Mutating a minibinder against a Spo0E like protein

Our target is the Spo0E like sporulation regulatory protein from Oceanobacillus.

Target sequence: MTDIIARFEIEKQCYIDCHLRGISAIHRGDYQEMDLCLKDARKSLIAMQNLEIEYKLHKEIKDLAQCATTGIVLQNIVDSIEQNHQQFMRSRI

Starting binder: DILEKIEELIEIIKAAIAEIEELLKEGSPDALKKIEQNDDVIESAFDKVYKLMKKREKEEEAEQ

Computed backbone of the complex, before any changes:
Amino acid sequence: MTDIIARFEIEKQCYIDCHLRGISAIHRGDYQEMDLCLKDARKSLIAMQNLEIEYKLHKEIKDLAQCATTGIVLQNIVDSIEQNHQQFMRSRI
Amino acid sequence: DILEKIEELIEIIKAAIAEIEELLKEGSPDALKKIEQNDDVIESAFDKVYKLMKKREKEEEAEQ
Repeated sequence: MTDIIARFEIEKQCYIDCHLRGISAIHRGDYQEMDLCLKDARKSLIAMQNLEIEYKLHKEIKDLAQCATTGIVLQNIVDSIEQNHQQFMRSRI
Repeated sequence: DILEKIEELIEIIKAAIAEIEELLKEGSPDALKKIEQNDDVIESAFDKVYKLMKKREKEEEAEQ
């Protein structure tokens, strides 16, 4: 959960910076750099969208576990999913 | 003039970036969807800048 939020903040800053770099590249007449900045910004946008999906999935699973009246089996399932999520985030980075 | 059109497109890009910054601060449920719409505006504006600069390059070659 916390790693998703931290990664989202990094990608958010990268997205803004990439577009600002693109404007600067226009003023320098460096259109190859402008194109690279556009592509980098799109990668950060996609990363933010993927992180939002992962955040929503984790929140829904935790909400279901909290709504369970007897939670031991459900909590074991949630714990296993959280461990797999951390491996997933490491492999994508 | 081509250069004037390019500067107008840059102002559109700057305005869309400013809106995206505000959407990211709010964190509303649909923020990323609205950001995607603004990103489409930005990408279209950059594409138009690229085409205008290529057009200007051809016009300068024809003058020589």

Every structure and binding effect here is a computational prediction, not something measured in a laboratory.

We begin with the binder mutation F46I, and here is the call: predicted binding is down. In the parent, our best design so far, F46 on helix 2 lies against target G22, I26, M34 and L38. With isoleucine, the binder cannot be placed reliably, perhaps because a branched side chain fits poorly where a flat ring sat. We keep the parent.

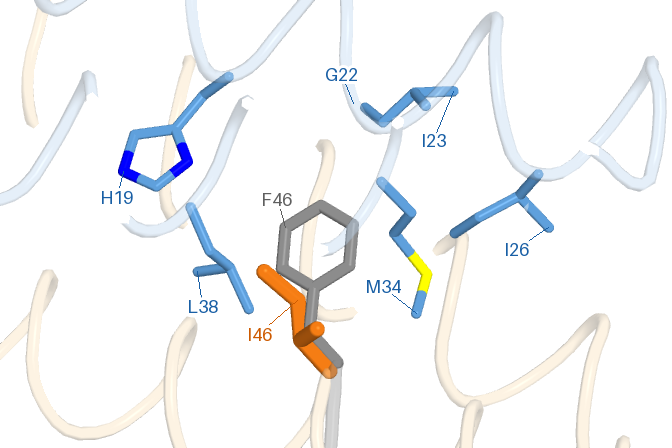
F46I laid onto the parent's pose, with the old side chain gray, the new one orange, and target residues including G22, I26, M34 and L38 blue. Here and below, any dashes link polar atoms that lie close in one sampled model; the description keeps to bonds found in a majority of the models.

In round two, the F46G variant shows better predicted binding. Glycine only grazes target M34 and D35, but the whole binder shifts. Its I6 and I10 reach target Y31, and its I13 trades target I23 for L38, while some packing against target Y15 and I16 is lost. Removing the side chain probably lets the helices settle into a better position. This becomes the parent.

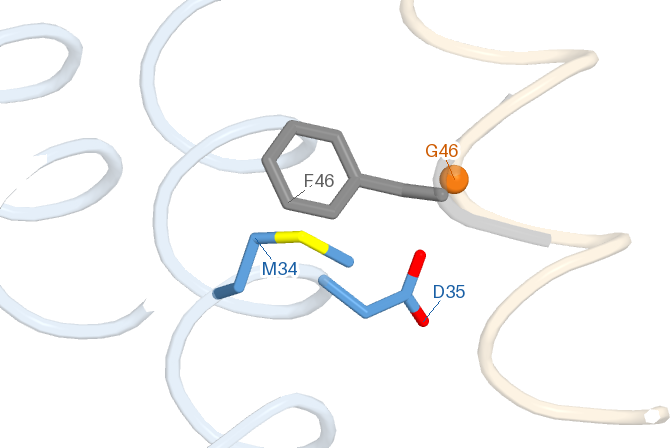
F46G near target M34 and D35, with the old binder laid onto the new pose.

Next is V49I, and honestly, this mutant looks like a step backward in the prediction. Binder V49, on helix 2, touches target Y31 and M34. Isoleucine keeps only M34, and binder I13 and I20 lose target L38 and H19, respectively. The extra carbon may nudge the helices out of place, so valine stays.

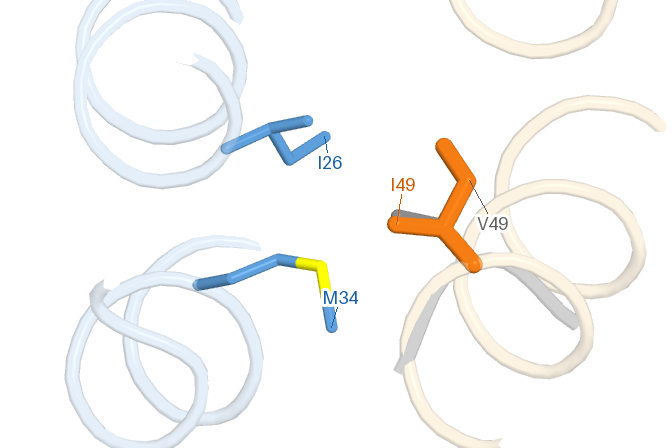
V49I near target I26 and M34, with the old binder laid onto the new pose.

Binding-wise, the V49Y variant is predicted to be severely impaired. Where valine nestles against target Y31 and M34, tyrosine leaves us without a dependable model of the complex. Its ring is probably too large for the space.

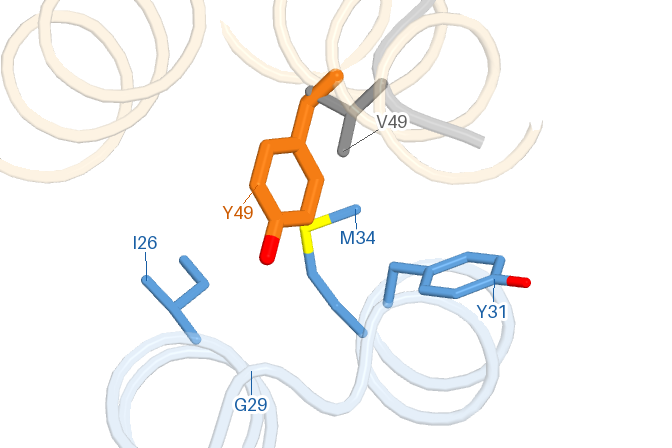
V49Y with target I26, G29, Y31 and M34.

Here is the call for M53Q, a turn further along helix 2: computed binding is up. Methionine and glutamine both rest against target Y31, so the contacts don't explain the gain. An amide may simply suit a partly exposed spot. We carry Q53 forward.

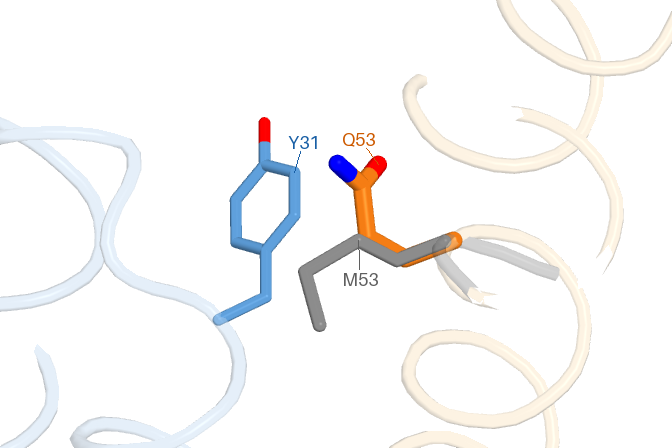
M53Q beside target Y31.

In round six, the V49T variant shows essentially unchanged predicted binding. Threonine is shaped much like valine and keeps the contacts with target Y31 and M34, which suggests that shape matters here. A salt bridge from binder D47 to target K39 disappears at no clear cost. We stay with valine.

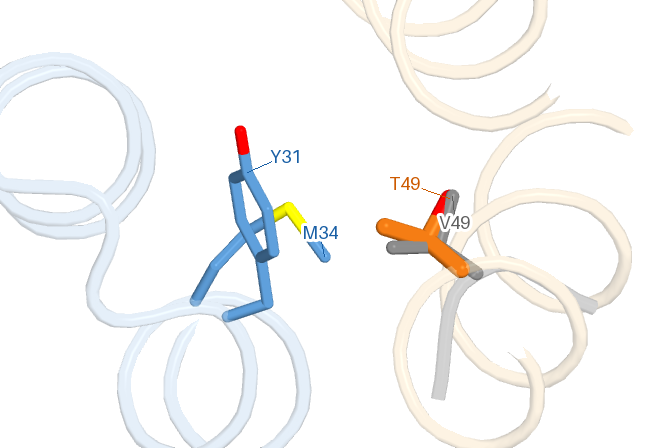
V49T with target Y31 and M34.

Now we move to helix 1 for I17N, which honestly looks like a big step backward in the model. The binder's isoleucine sits against target H19 and I23, whereas asparagine yields no trustworthy placement. A small polar amide is presumably a poor substitute for that nonpolar surface.

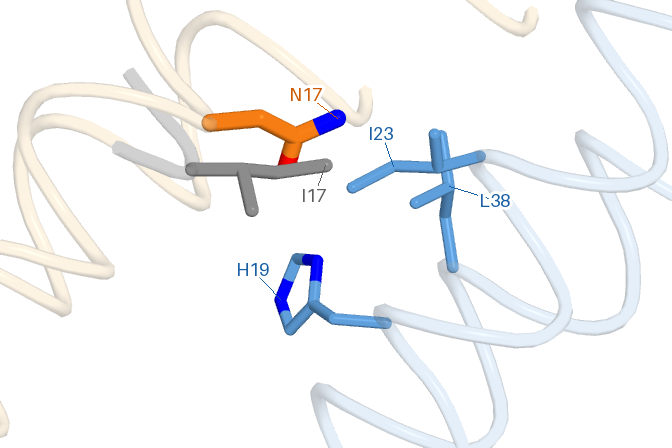
I17N with target H19, I23 and L38.

For binding, the L32D variant is computed to be badly impaired. Binder L32, on helix 2, tucks among target F8, M48, Q49 and E52. With aspartate, no convincing complex emerges. The likely trouble is a negative charge placed in a partly greasy pocket, close to an acidic side chain. Leucine stays.

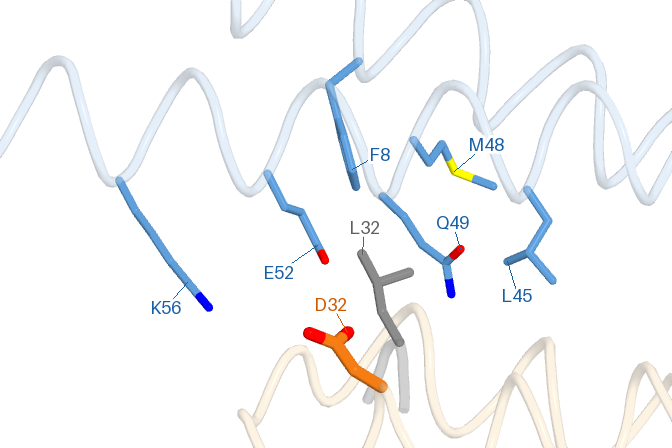
L32D among target F8, L45, M48, Q49 and E52.

The call for D39Q is that predicted binding is up. On helix 2, aspartate hydrogen-bonds to target Y15, touches L45 and forms a salt bridge with R42. Glutamine gives up the bridge but keeps the rest, adding packing against target Y15 and hydrogen bonds to target H19 and the L38 backbone. Binder E43 also settles against target K39 and R42, though binder I13 loses target M34. Longer reach and the ability to donate hydrogen bonds plausibly explain the gain. This is our new parent.

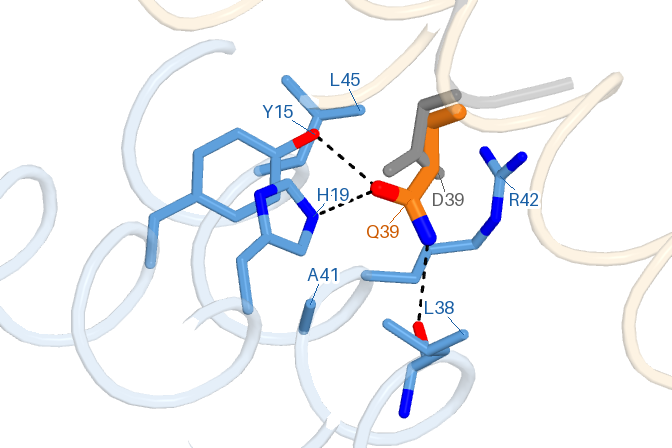
D39Q with target Y15, H19, L38, R42 and L45.

In round ten, the I17F variant shows about the same modelled binding. The ring keeps target H19 and swaps target I23 for L20, while binder I42 replaces binder I20 against H19. Taken with the asparagine result, this suggests that hydrophobic character matters more here than exact shape. We retain isoleucine.

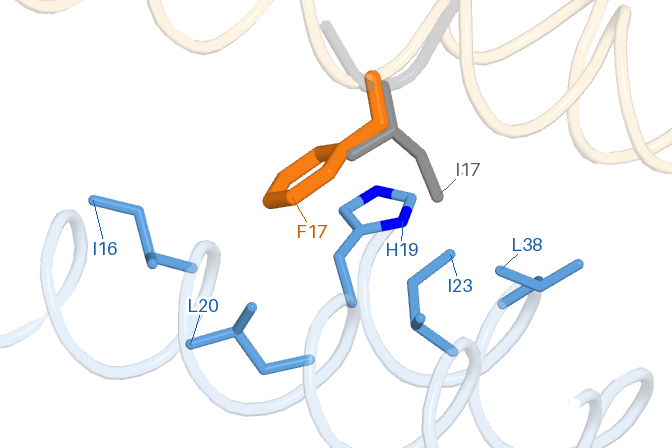
I17F with target H19, L20 and I23 among its neighbours.

Honestly, the K14E mutant looks like a wash in the prediction. This helix 1 lysine only brushes target I26, and glutamate just skims target I26 and H27. Such slight contact may be why reversing the charge matters so little. The parent stands.

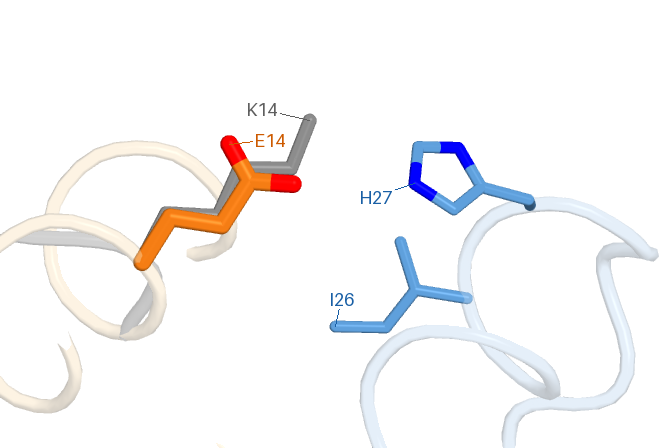
K14E near target I26 and H27.

Binding-wise, the E21Q variant is expected to be unchanged. Neither side chain at this helix 1 position makes lasting contact with the target, so there seems little to gain or lose. We keep glutamate.

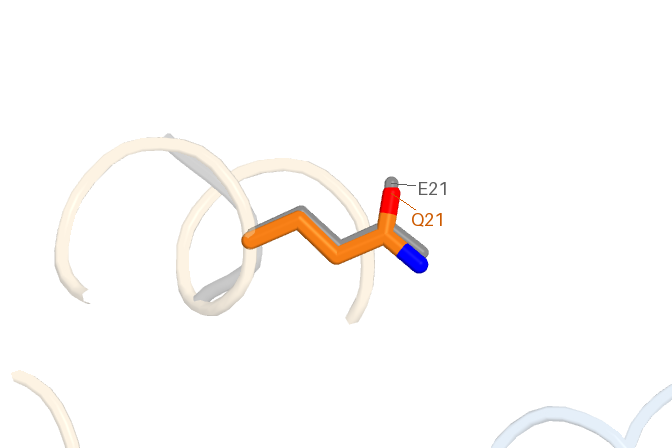
E21Q, with no target residue close enough to draw.

Here is the call for Q39L: predicted binding is sharply down. Leucine cannot make glutamine's hydrogen bonds to target Y15, H19 and the L38 backbone, and the binder's position becomes uncertain. Those target groups probably need a polar partner.

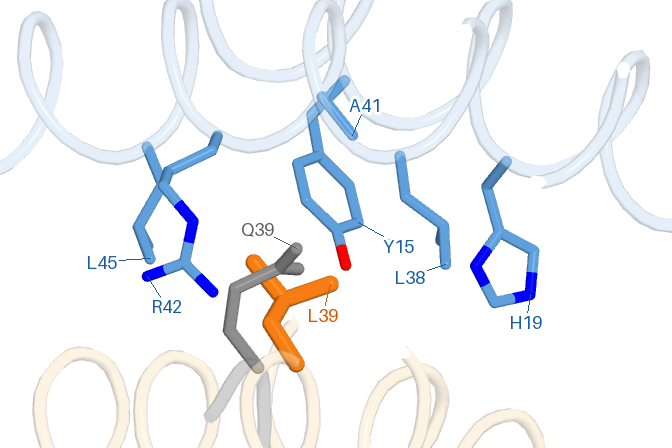
Q39L with target Y15, H19, L38 and L45.

Round fourteen brings back V49I, now on a parent carrying Q53 and Q39, and the variant shows roughly unchanged computed binding. This time isoleucine keeps valine's contacts with both target Y31 and M34. Apparently, the cost of a mutation depends on the design around it. With no gain, valine remains.

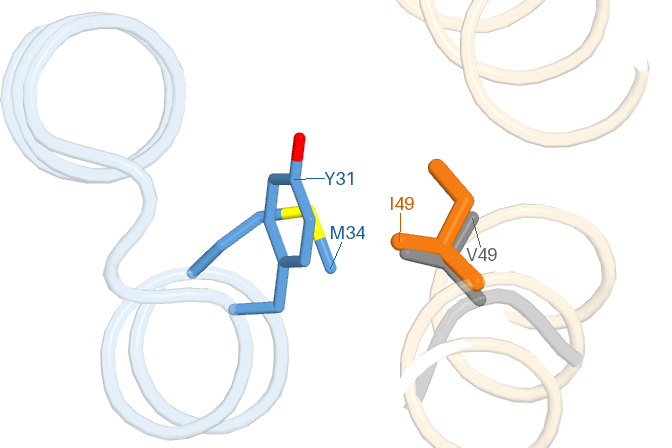
V49I with target Y31 and M34.

Frankly, the S44A mutant looks like a wash in the model. Alanine generally favors helices, but neither it nor serine steadily engages the target from this spot on helix 2. We leave serine in place.

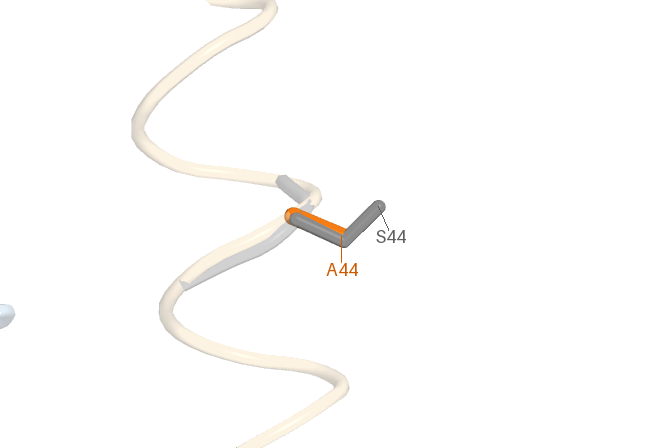
S44A, with no target residue near enough to be shown.

As for binding, the E43M variant is predicted to be heavily impaired. Binder E43, on helix 2, lies along target K39 and R42 and forms a salt bridge with R42. Methionine keeps the packing and adds target L38, but loses that bridge. The bridges from binder E36 to target R42 and binder D47 to target K39 go too. New packing elsewhere, including binder L24 against target Y15, apparently cannot replace the charge pairing.

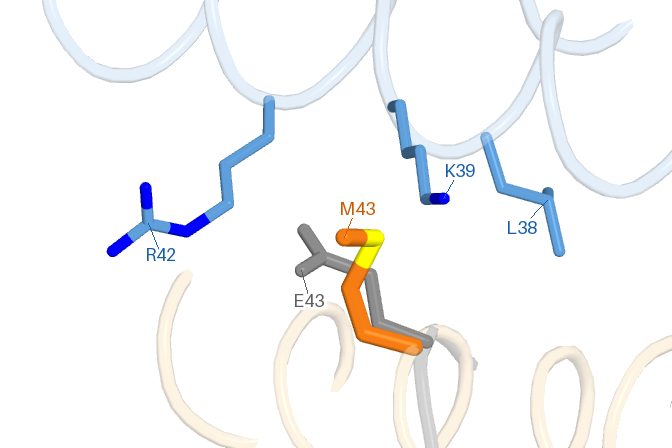
E43M with target L38, K39 and R42.

The call for E36Q is that modelled binding is flat. On helix 2, glutamine preserves glutamate's contact with target L45 and hydrogen bond to target Q49, losing the salt bridge to target R42. That bridge seems dispensable, perhaps because binder D40 and E43 also pair with R42. We keep the parent.

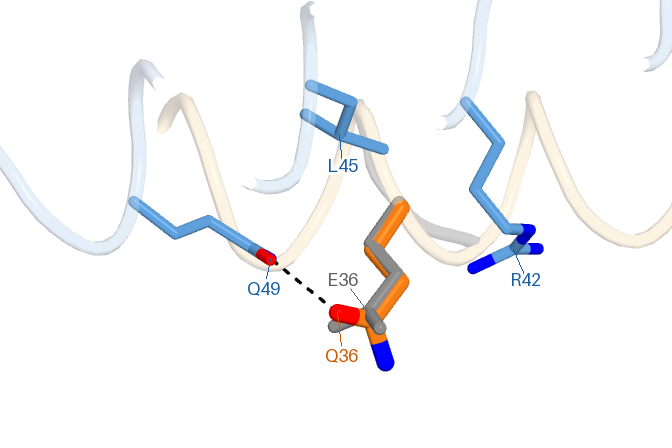
E36Q with target R42, L45 and Q49.

The Q39M variant shows far poorer predicted binding. Methionine has roughly glutamine's reach but no amide to offer target Y15, H19 or the L38 backbone, and no reliable arrangement results. As with leucine, the missing hydrogen bonds are the likely cause.

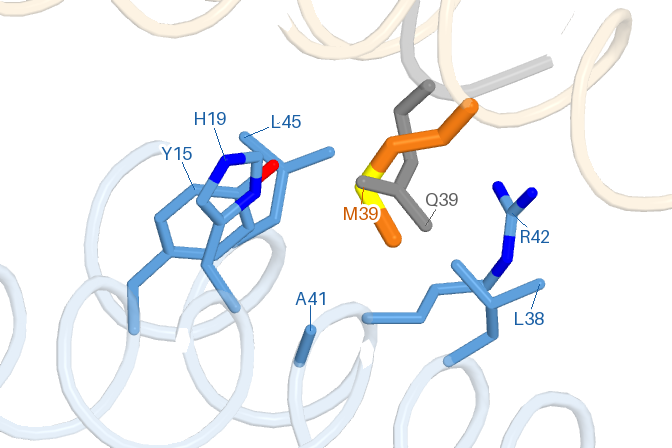
Q39M with target Y15, H19, L38 and L45.

So our best design carries F46G, M53Q and D39Q. Its interface is modelled with confidence, and it is predicted to bind far better than the starting binder.

Final binder: DILEKIEELIEIIKAAIAEIEELLKEGSPDALKKIEQNQDVIESAGDKVYKLQKKREKEEEAEQ

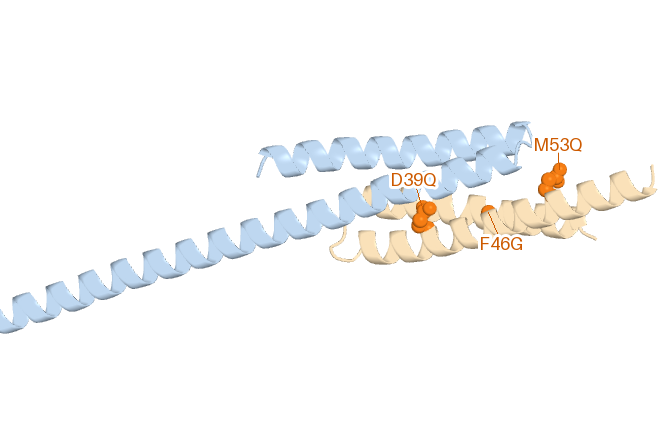
The whole final complex, with the target pale blue, the binder pale orange, and side chains that differ from the start as orange spheres.

What does this target want from a binder? The predictions favor hydrophobic side chains at binder position 17, against target H19, and at 32, against target F8 and M48. They favor glutamine at binder position 39, hydrogen-bonding to target Y15, H19 and the L38 backbone, and glutamate at 43, facing target K39 and R42. Near target Y31 and M34, they prefer a binder with glycine at 46, a compact valine or threonine at 49, and glutamine at 53.

Binder positions 14, 21, 36 and 44 tolerate the mutations tried. What the predictions tell us to avoid is isoleucine at 46, a large ring at 49, a small polar or charged residue at 17 or 32, and a greasy replacement for the polar partners at 39 and 43.